The target is the immunity protein Imm1 from Myxococcota.

Target sequence: MSAISIHGDSWRGIQNDEWQIHMPSWDDVDNAIRRLDAKRYTILTIQGPEEQHLAIGGGAGRYVVYATFDNYQFWNLLGDSADGGMVLLNAGGQEGDYPTVQVVGLQQARSAARSFFVDLKLEPSLQWEKQ

Starting nanobody, numbered sequentially along the chain: EVQLVESGGGVVQPGGSLRLSCAASGSISYLNTMAWYRQAPGKQRELVALITPFNGINSADSVKGRFTISRVNAKDTVYLQMNSLRPEDTALYYCYMKFYRYGESYEYWGQGTLVTVSS

Backbone model:
């Protein structure tokens, strides 16, 4: 049986009380995604059994997502907007500017995480771009 | 254990350009922040630019529009393209990496590469 884990942050000022769940249920993953608020909880990583992982950053309705299956090629989830602007997000405890096209909503983030959690693949109904 | 090695520093005239590189070796997390800091003689070390685990960028106001941070897909090599260089950009430039593993944070610094901007 291959091991899967999730881990993320929990900020109190400059102090990060990181957390982890080994062998999570989908409910554990889904609850962790919904907890993201771009302040205290700003990143969730789903670590596959080998070199695969999917990461979700941000929260409170605005997320950035990437996945990798080999730690060599990385895939960004694309949202619905084609605007050429930038959005300031706190992802991983660090504010940064992100292209608007990479900012997705909660349901898109949950859908991407579901396919990775269940099948270790990119969700085919979503749009992905190689980094 | 991670080591950071900077390169690309040198002497350049005002208005010139340089490209710094920093390569990480060892056991890194691909969910890392990489950054460039600089320290001029007699001054405190300051952030120049950083790139987040999701490739978000944050740059100091003093370098916006002139310096661009970027990195390779493997997230183990970061660049700083410095254009329109000024004498006040003269400093020792340090590469920095931070990531979390097993619930603990790890921070690493390079030894620095010197940039001198003079007539």
């Amino acid at each position: 049986m291959s091991a899967i884990s999730i881990h993320g942050d929990s900020w109190r000022g400059i102090q990060n009380d990181e957390w982890q769940i080994h062998m999570p249920s989908w409910d554990d993953v889904d609850n962790a995604i919904r907890r993201l608020d771009a302040k205290r909880y700003t990143i969730l990583t789903i670590q596959g059994p080998e070199e695969q992982h999917l990461a979700i950053g941000g929260g409170a309705g605005r997320y950035v997502v990437y996945a990798t299956f080999d730690n060599y090629q990385f895939w960004n989830l694309l949202g619905d907007s084609a605007d050429g602007g930038m959005v300031l997000l706190n992802a991983g405890g660090q504010e940064g500017d992100y292209p608007t096209v990479q900012v997705v909503g909660l349901q898109q983030a949950r859908s991407a995480a579901r396919s990775f959690f269940v099948d270790l693949k990119l969700e085919p109904s979503l749009q992905w771009e190689k980094q | 254990e991670v080591q950071l090695v900077e390169s690309g520093g040198g002497v350049v005239q005002p208005g010139g350009s340089l490209r710094l590189s920093c390569a990480a070796s060892g056991s890194i997390s691909y969910l890392n922040t990489m950054a460039w800091y600089r320290q001029a003689p007699g001054k405190q070390r300051e952030l120049v630019a950083l790139i987040t685990p999701f490739n978000g960028i944050n740059s100091a106001d003093s370098v916006k529009g002139r310096f661009t941070i970027s990195r390779v897909n493997a997230k183990d090599t970061v660049y700083l393209q410095m254009n329109s260089l000024r004498p006040e950009d003269t400093a020792l430039y340090y590469c920095y990496m931070k990531f979390y593993r097993y619930g603990e944070s790890y921070e690493y610094w390079g030894q620095g590469t010197l940039v001198t901007v003079s007539s």

All structures and effects on binding described here are computed estimates, and none has been tested by experiment.

## Mutant 1: Gly56→Tyr

Gly56→Tyr is likely to be highly detrimental to binding relative to the parent, here the starting nanobody. Gly56 lies in CDR2 and only grazes target Gly96, Asp97 and Tyr98. The mutant has no reliable modeled pose, so its contacts cannot be read. Glycine takes little room and allows backbone angles that other residues resist, and the loop may need either property. The parent is kept.

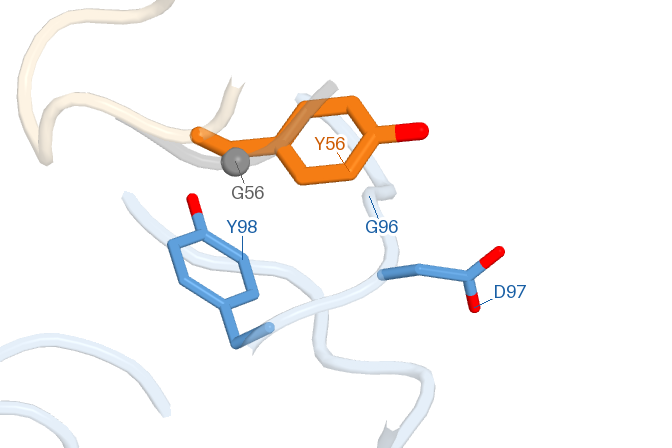
Gly56→Tyr beside target Gly96, Asp97 and Tyr98, with the old side chain gray, the new one orange and target residues blue, as in all close-ups. The close-ups each come from a single predicted structure, whose polar contacts are dashed; the text follows the consensus of the predictions, so the two can differ.

## Mutant 2: Phe54→Asn

The swap Phe54→Asn is predicted to destabilize the complex severely. In the parent, this CDR2 ring packs into a largely nonpolar pocket formed by target strand residues Ile43, Ala55, Ile56, Gly57, Val64, Tyr66, Ala91 and Tyr98. With asparagine, no dependable pose emerges. A small polar amide would probably leave the pocket underfilled and be costly to bury. Phe54 stays.

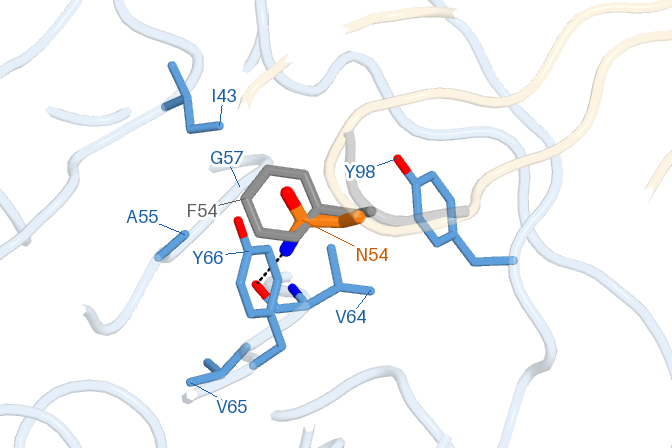
Phe54→Asn among target Ile43, Ala55, Val64, Tyr66 and Tyr98.

## Mutant 3: Gly56→Glu + Asn58→Pro

For Gly56→Glu + Asn58→Pro, the prediction is reduced binding. Both CDR2 residues make only glancing contact in the parent, Gly56 with target residues 96 to 98 and Asn58 with target Glu95, and the mutant's pose is uncertain. Glutamate would bring negative charge near target Glu95 and Asp97, while proline restricts the backbone. Their effects cannot be separated, although a second loss on replacing Gly56 fits a need for glycine. Neither swap is kept.

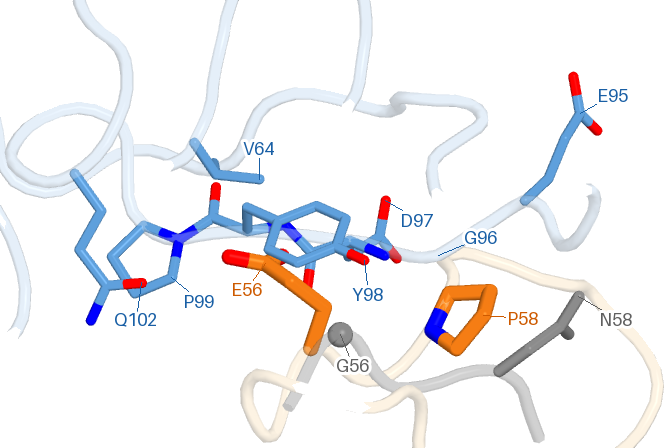
Gly56→Glu + Asn58→Pro near target Glu95, Gly96, Asp97 and Tyr98, with the mutant laid onto the parent's pose.

## Mutant 4: Tyr100→Trp

In a word, the predicted binding of Tyr100→Trp is better. This CDR3 position packs against target loop residues Trp11 and Asn16 both before and after the swap. Since the partners are unchanged, the gain may come from the broader indole ring covering more of the same surface. This mutant becomes the parent.

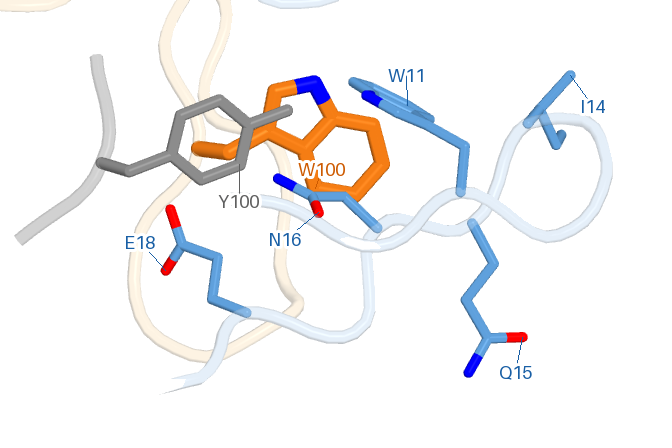
Tyr100→Trp beside target Trp11 and Asn16.

## Mutant 5: Tyr30→Ile

Tyr30→Ile seems, in the model, to help binding. In the parent, this CDR1 tyrosine hydrogen-bonds to target Gln47 and packs against target His53. Isoleucine gives up both contacts and rests on target Phe74, a suitable partner for an aliphatic side chain. The binder's framework residue Asn73 also gains a hydrogen bond to the backbone of target Tyr72, suggesting that the smaller residue lets the binder settle against this target loop. Ile30 joins Trp100 in the parent.

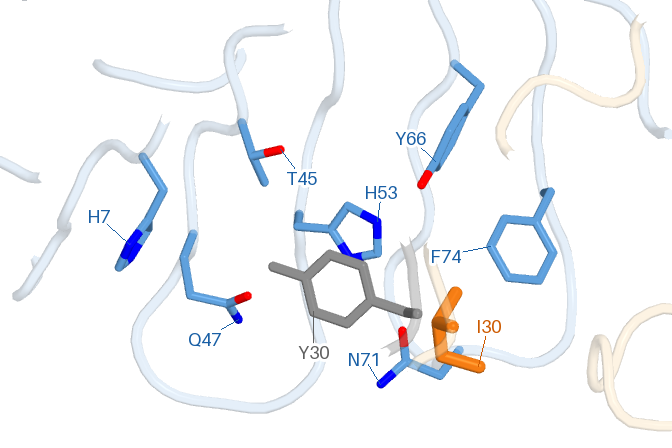
Tyr30→Ile with target Gln47, His53, Asn71 and Phe74.

## Mutant 6: Phe54→Leu

The expected effect of Phe54→Leu is to weaken binding greatly. Phenylalanine fills the pocket around target Ala55, Val64, Tyr66 and Tyr98, whereas the leucine mutant cannot be placed with confidence. Leucine is nonpolar but smaller and not flat, so hydrophobicity alone appears insufficient here. The parent is unchanged.

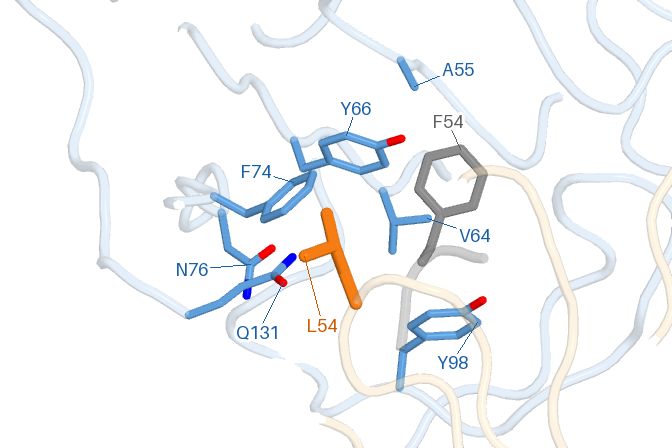
Phe54→Leu near target Ala55, Val64, Tyr66 and Tyr98, with the mutant laid onto the parent's pose.

## Mutant 7: Leu31→Phe + Pro53→Phe

Relative to the parent, Leu31→Phe + Pro53→Phe is likely to be very harmful to binding. Leu31 in CDR1 packs against target Ile43 and Tyr66, but Phe31 finds no stable partner. In CDR2, Pro53 only brushes target Tyr66 and Ala91, while Phe53 packs against target Tyr66 and Phe74.

The binder shifts, however, losing the hydrogen bonds from its Asn73 to target Tyr72 and from its Gly103 backbone to target Glu18. Two added rings may be more than this region can hold, though neither can be blamed individually. Both are discarded.

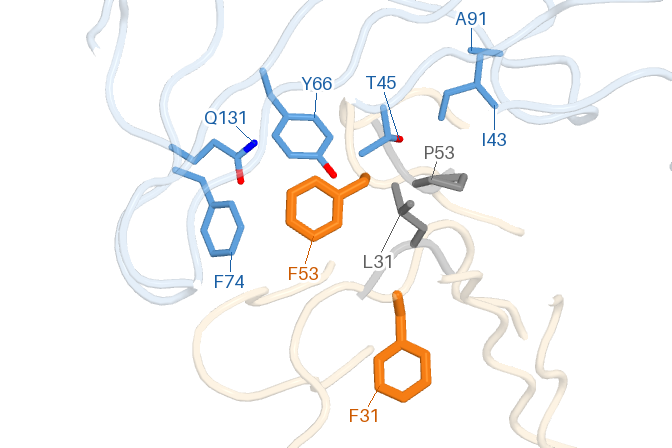
Leu31→Phe + Pro53→Phe near target Ile43, Tyr66, Phe74 and Ala91.

## Mutant 8: Gly103→Lys

The computed verdict on Gly103→Lys is neutral for binding. This CDR3 residue hydrogen-bonds to target Glu18 through its backbone. Lysine keeps that bond and adds packing against the same glutamate, but the opposite charges bring no evident benefit, perhaps because water screens them. The parent retains Gly103.

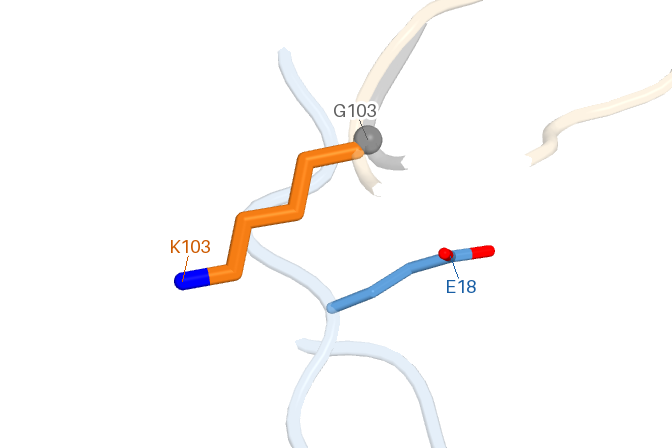
Gly103→Lys beside target Glu18.

## Mutant 9: Ile57→Thr

Ile57→Thr is predicted to reduce binding. Both residues make a backbone-to-backbone hydrogen bond from CDR2 to target Asp97, and threonine preserves isoleucine's β-branching, which suits an extended backbone. Elsewhere, the bond from binder Asn73 to target Tyr72 disappears. That loss may contribute, but the local contacts do not explain it. The parent keeps Ile57.

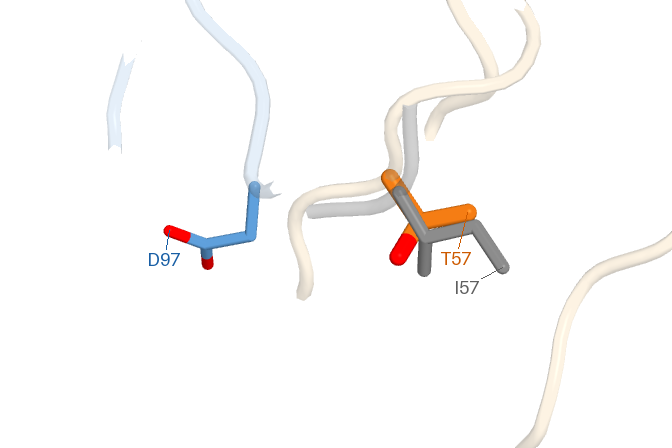
Ile57→Thr beside target Asp97.

## Mutant 10: Ile57→Asn

Ile57→Asn is best summed up as much worse for predicted binding. The backbone bond to target Asp97 gives way to faint contact with target Glu95, Gly96 and Asp97, and the pose shifts. Binder Phe54 picks up target Val65, but Thr52 loses its packing on target Gln94, and Asn55 and Asn73 lose their hydrogen bonds to target Gln131 and Tyr72.

Unlike isoleucine and threonine, asparagine is not β-branched, and it may hold the backbone less well in the pairing conformation. The swap is dropped.

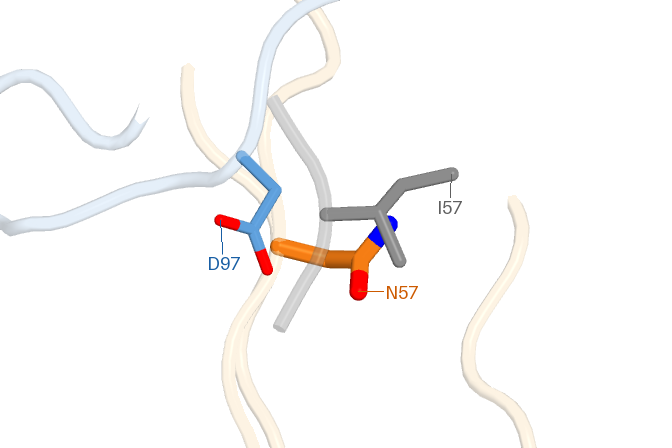
Ile57→Asn beside target Asp97.

## Mutant 11: Leu31→Ile

Leu31→Ile appears binding-neutral in the model. Leucine packs against target Ile43 and Tyr66, and its isomer packs against target Thr45 instead. This strand surface seems to accept either arrangement of a medium aliphatic side chain. Leu31 remains.

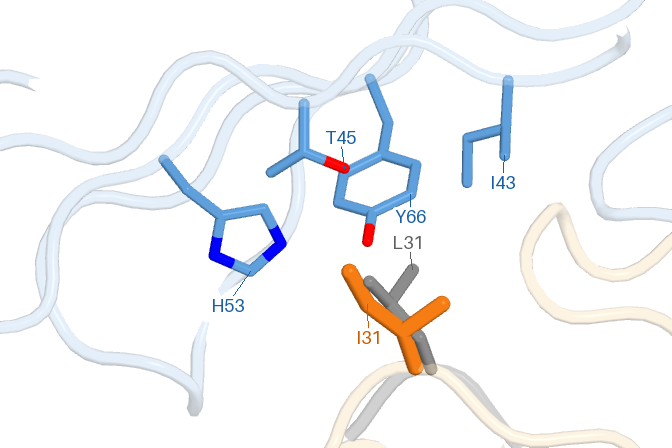
Leu31→Ile with target Ile43, Thr45, His53 and Tyr66.

## Mutant 12: Ile30→Leu + Leu50→Gly

Ile30→Leu + Leu50→Gly is expected to weaken binding sharply. Residue 30 moves from target Phe74 to target Asn71. In CDR2, Leu50 packs against target Gln94, and glycine has no lasting contact to offer in its place. The backbone bond from binder Gly103 to target Glu18 is also lost. Removing a whole side chain could leave a gap at the interface, but this pair alone cannot assign the cause. The parent stands.

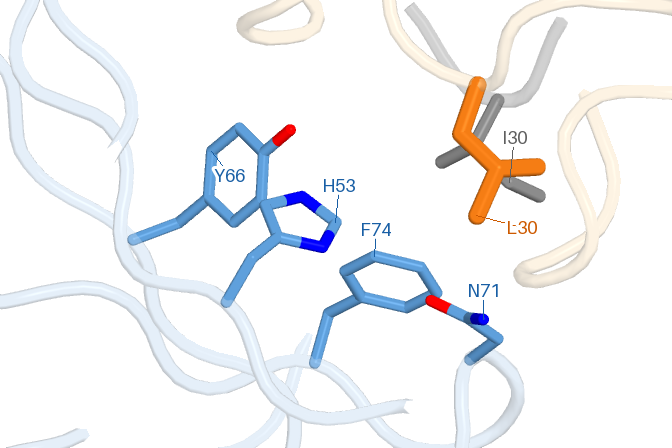
Ile30→Leu, one of the two swaps, with target His53, Tyr66, Asn71 and Phe74.

## Mutant 13: Thr52→Ser

Thr52→Ser is likely to be strongly detrimental compared with the parent. This CDR2 threonine both hydrogen-bonds to target Tyr98 and packs against target Gln94. Serine keeps the hydrogen bond but loses the packing, and binder Asn73 no longer bonds to target Tyr72. The two side chains differ by a single methyl group, which apparently helps seat the loop. Thr52 is retained.

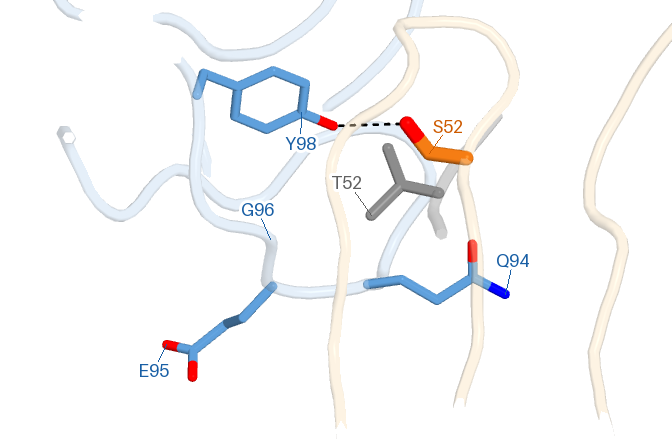
Thr52→Ser with target Gln94, Glu95, Gly96 and Tyr98.

## Mutant 14: Leu50→Ile + Trp100→Phe

Leu50→Ile + Trp100→Phe is computed to be strongly destabilizing for binding. Ile50 still packs against target Gln94, but Phe100 loses the contacts that tryptophan makes with target Trp11 and Asn16. The smaller ring may fail to reach them, which would agree with the advantage of tryptophan over tyrosine. A cost from Ile50 cannot be excluded, and neither swap is adopted.

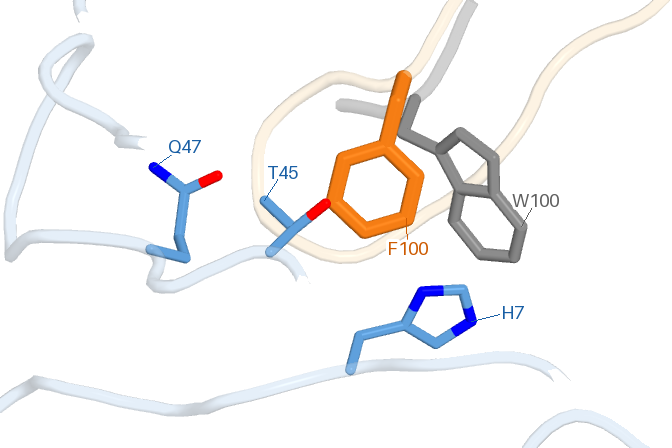
Trp100→Phe near target His7, Thr45 and Gln47, with the parent binder laid onto the mutant's pose.

## Mutant 15: Ile57→Thr + Ser105→Lys

For Ile57→Thr + Ser105→Lys, the prediction is enhanced binding. Thr57 preserves the backbone bond to target Asp97. Position 105 in CDR3 has no persistent target contact as either serine or lysine, but binder Lys98 gains a hydrogen bond to target Gln94.

Since Thr57 alone is unfavorable in the same parent, the comparison points to Lys105, at least in combination with Thr57. It may act indirectly, through CDR3 conformation or attraction to acidic target residues, but the contacts do not settle this. Both swaps enter the parent.

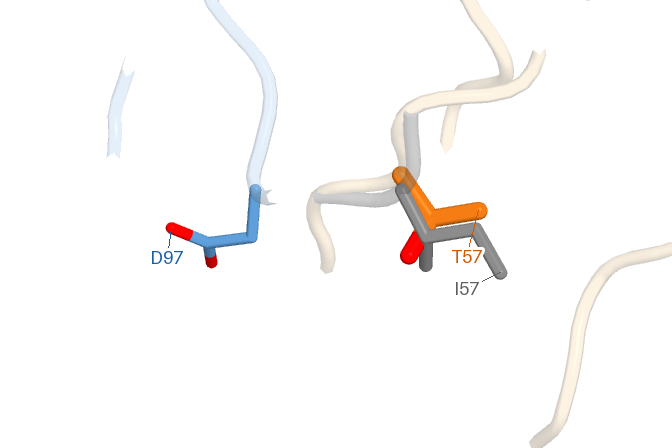
Ile57→Thr, one of the two swaps, beside target Asp97.

## Mutant 16: Phe54→Leu

In the new parent, Phe54→Leu comes out far worse for predicted binding. This time its contacts can be read. Leucine still packs against target Ile43, Ala55, Val64, Tyr66 and Tyr98, but it misses target Ile56, Gly57 and Ala91. Binder Ile30 and framework Lys75 also lose their packing on target Phe74. Incomplete filling of the pocket thus seems to disturb neighboring parts of the interface. Phe54 stays.

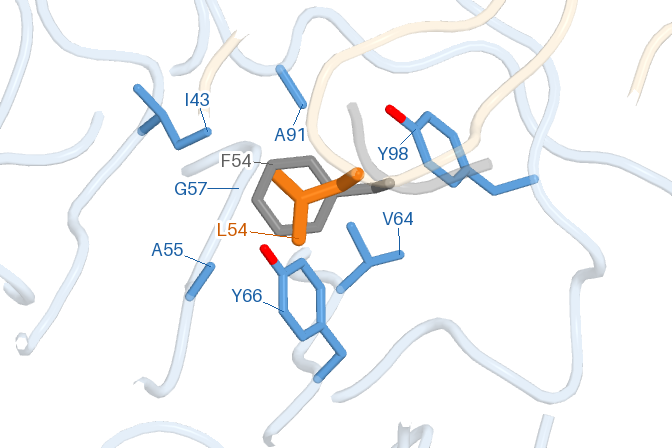
Phe54→Leu among target Ile43, Ala55, Gly57, Val64, Tyr66, Ala91 and Tyr98.

## Mutant 17: Phe54→His + Tyr102→Arg

Phe54→His + Tyr102→Arg seems to hurt modeled binding badly. In the parent, Phe54 fills its pocket, and Tyr102 in CDR3 lightly touches target Glu18. The mutant yields no trustworthy pose. Histidine is aromatic but smaller and more polar than phenylalanine, so the other results at position 54 make it the likelier cause, although the effect of Arg102 is not isolated. The parent is kept.

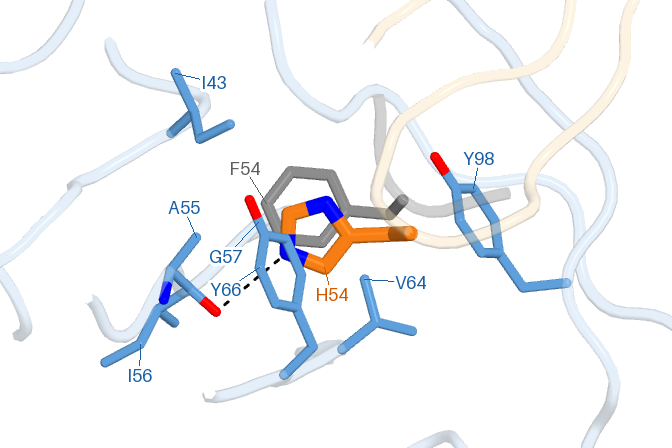
Phe54→His, one of the two swaps, among target Ile43, Ala55, Val64, Tyr66 and Tyr98.

## Mutant 18: Ile30→Leu

Ile30→Leu is expected to leave binding about as it is. Packing on target Phe74 is exchanged for packing on target Asn71, as in mutant 12. Although the parent differs, this result suggests that Leu50→Gly causes most of that mutant's loss. Ile30 is retained.

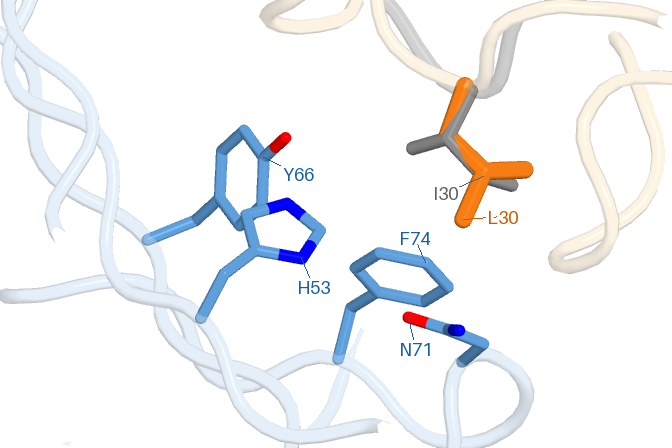
Ile30→Leu with target His53, Tyr66, Asn71 and Phe74.

## The resulting design

The best design is mutant 15, which differs from the start by Tyr30→Ile + Ile57→Thr + Tyr100→Trp + Ser105→Lys. It is predicted to bind far better than the starting nanobody, and its interface is modeled with confidence.

Final sequence: EVQLVESGGGVVQPGGSLRLSCAASGSISILNTMAWYRQAPGKQRELVALITPFNGTNSADSVKGRFTISRVNAKDTVYLQMNSLRPEDTALYYCYMKFWRYGEKYEYWGQGTLVTVSS

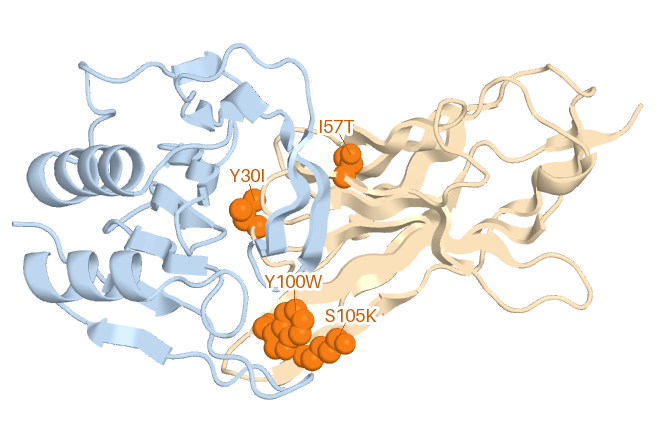
The whole final complex, with the target pale blue, the binder pale orange and side chains that differ from the start as orange spheres.

## What Imm1 asks of a binder

The predictions favor an interface anchored by CDR2, above all by Phe54 in the pocket lined by target Ile43, Ala55, Val64, Tyr66 and Tyr98. Around this anchor they favor Leu50 against target Gln94, Thr52 for both its methyl and its hydroxyl, and glycine at 56. Position 57 appears to need a β-branched residue that maintains the backbone bond to target Asp97, with threonine favored only alongside Lys105.

In CDR3, the models prefer tryptophan at 100 against target Trp11 and Asn16, while the backbone bond from 103 to target Glu18 tolerates glycine or lysine. In CDR1, either isoleucine or leucine serves at 30 and 31. Framework Asn73 and Lys75 add contacts with the target loop bearing Tyr72 and Phe74.

The predictions argue against smaller or polar residues at 54, trimming the side chains at 50 or 52, replacing Gly56, asparagine at 57, and adding rings at 31 and 53 together.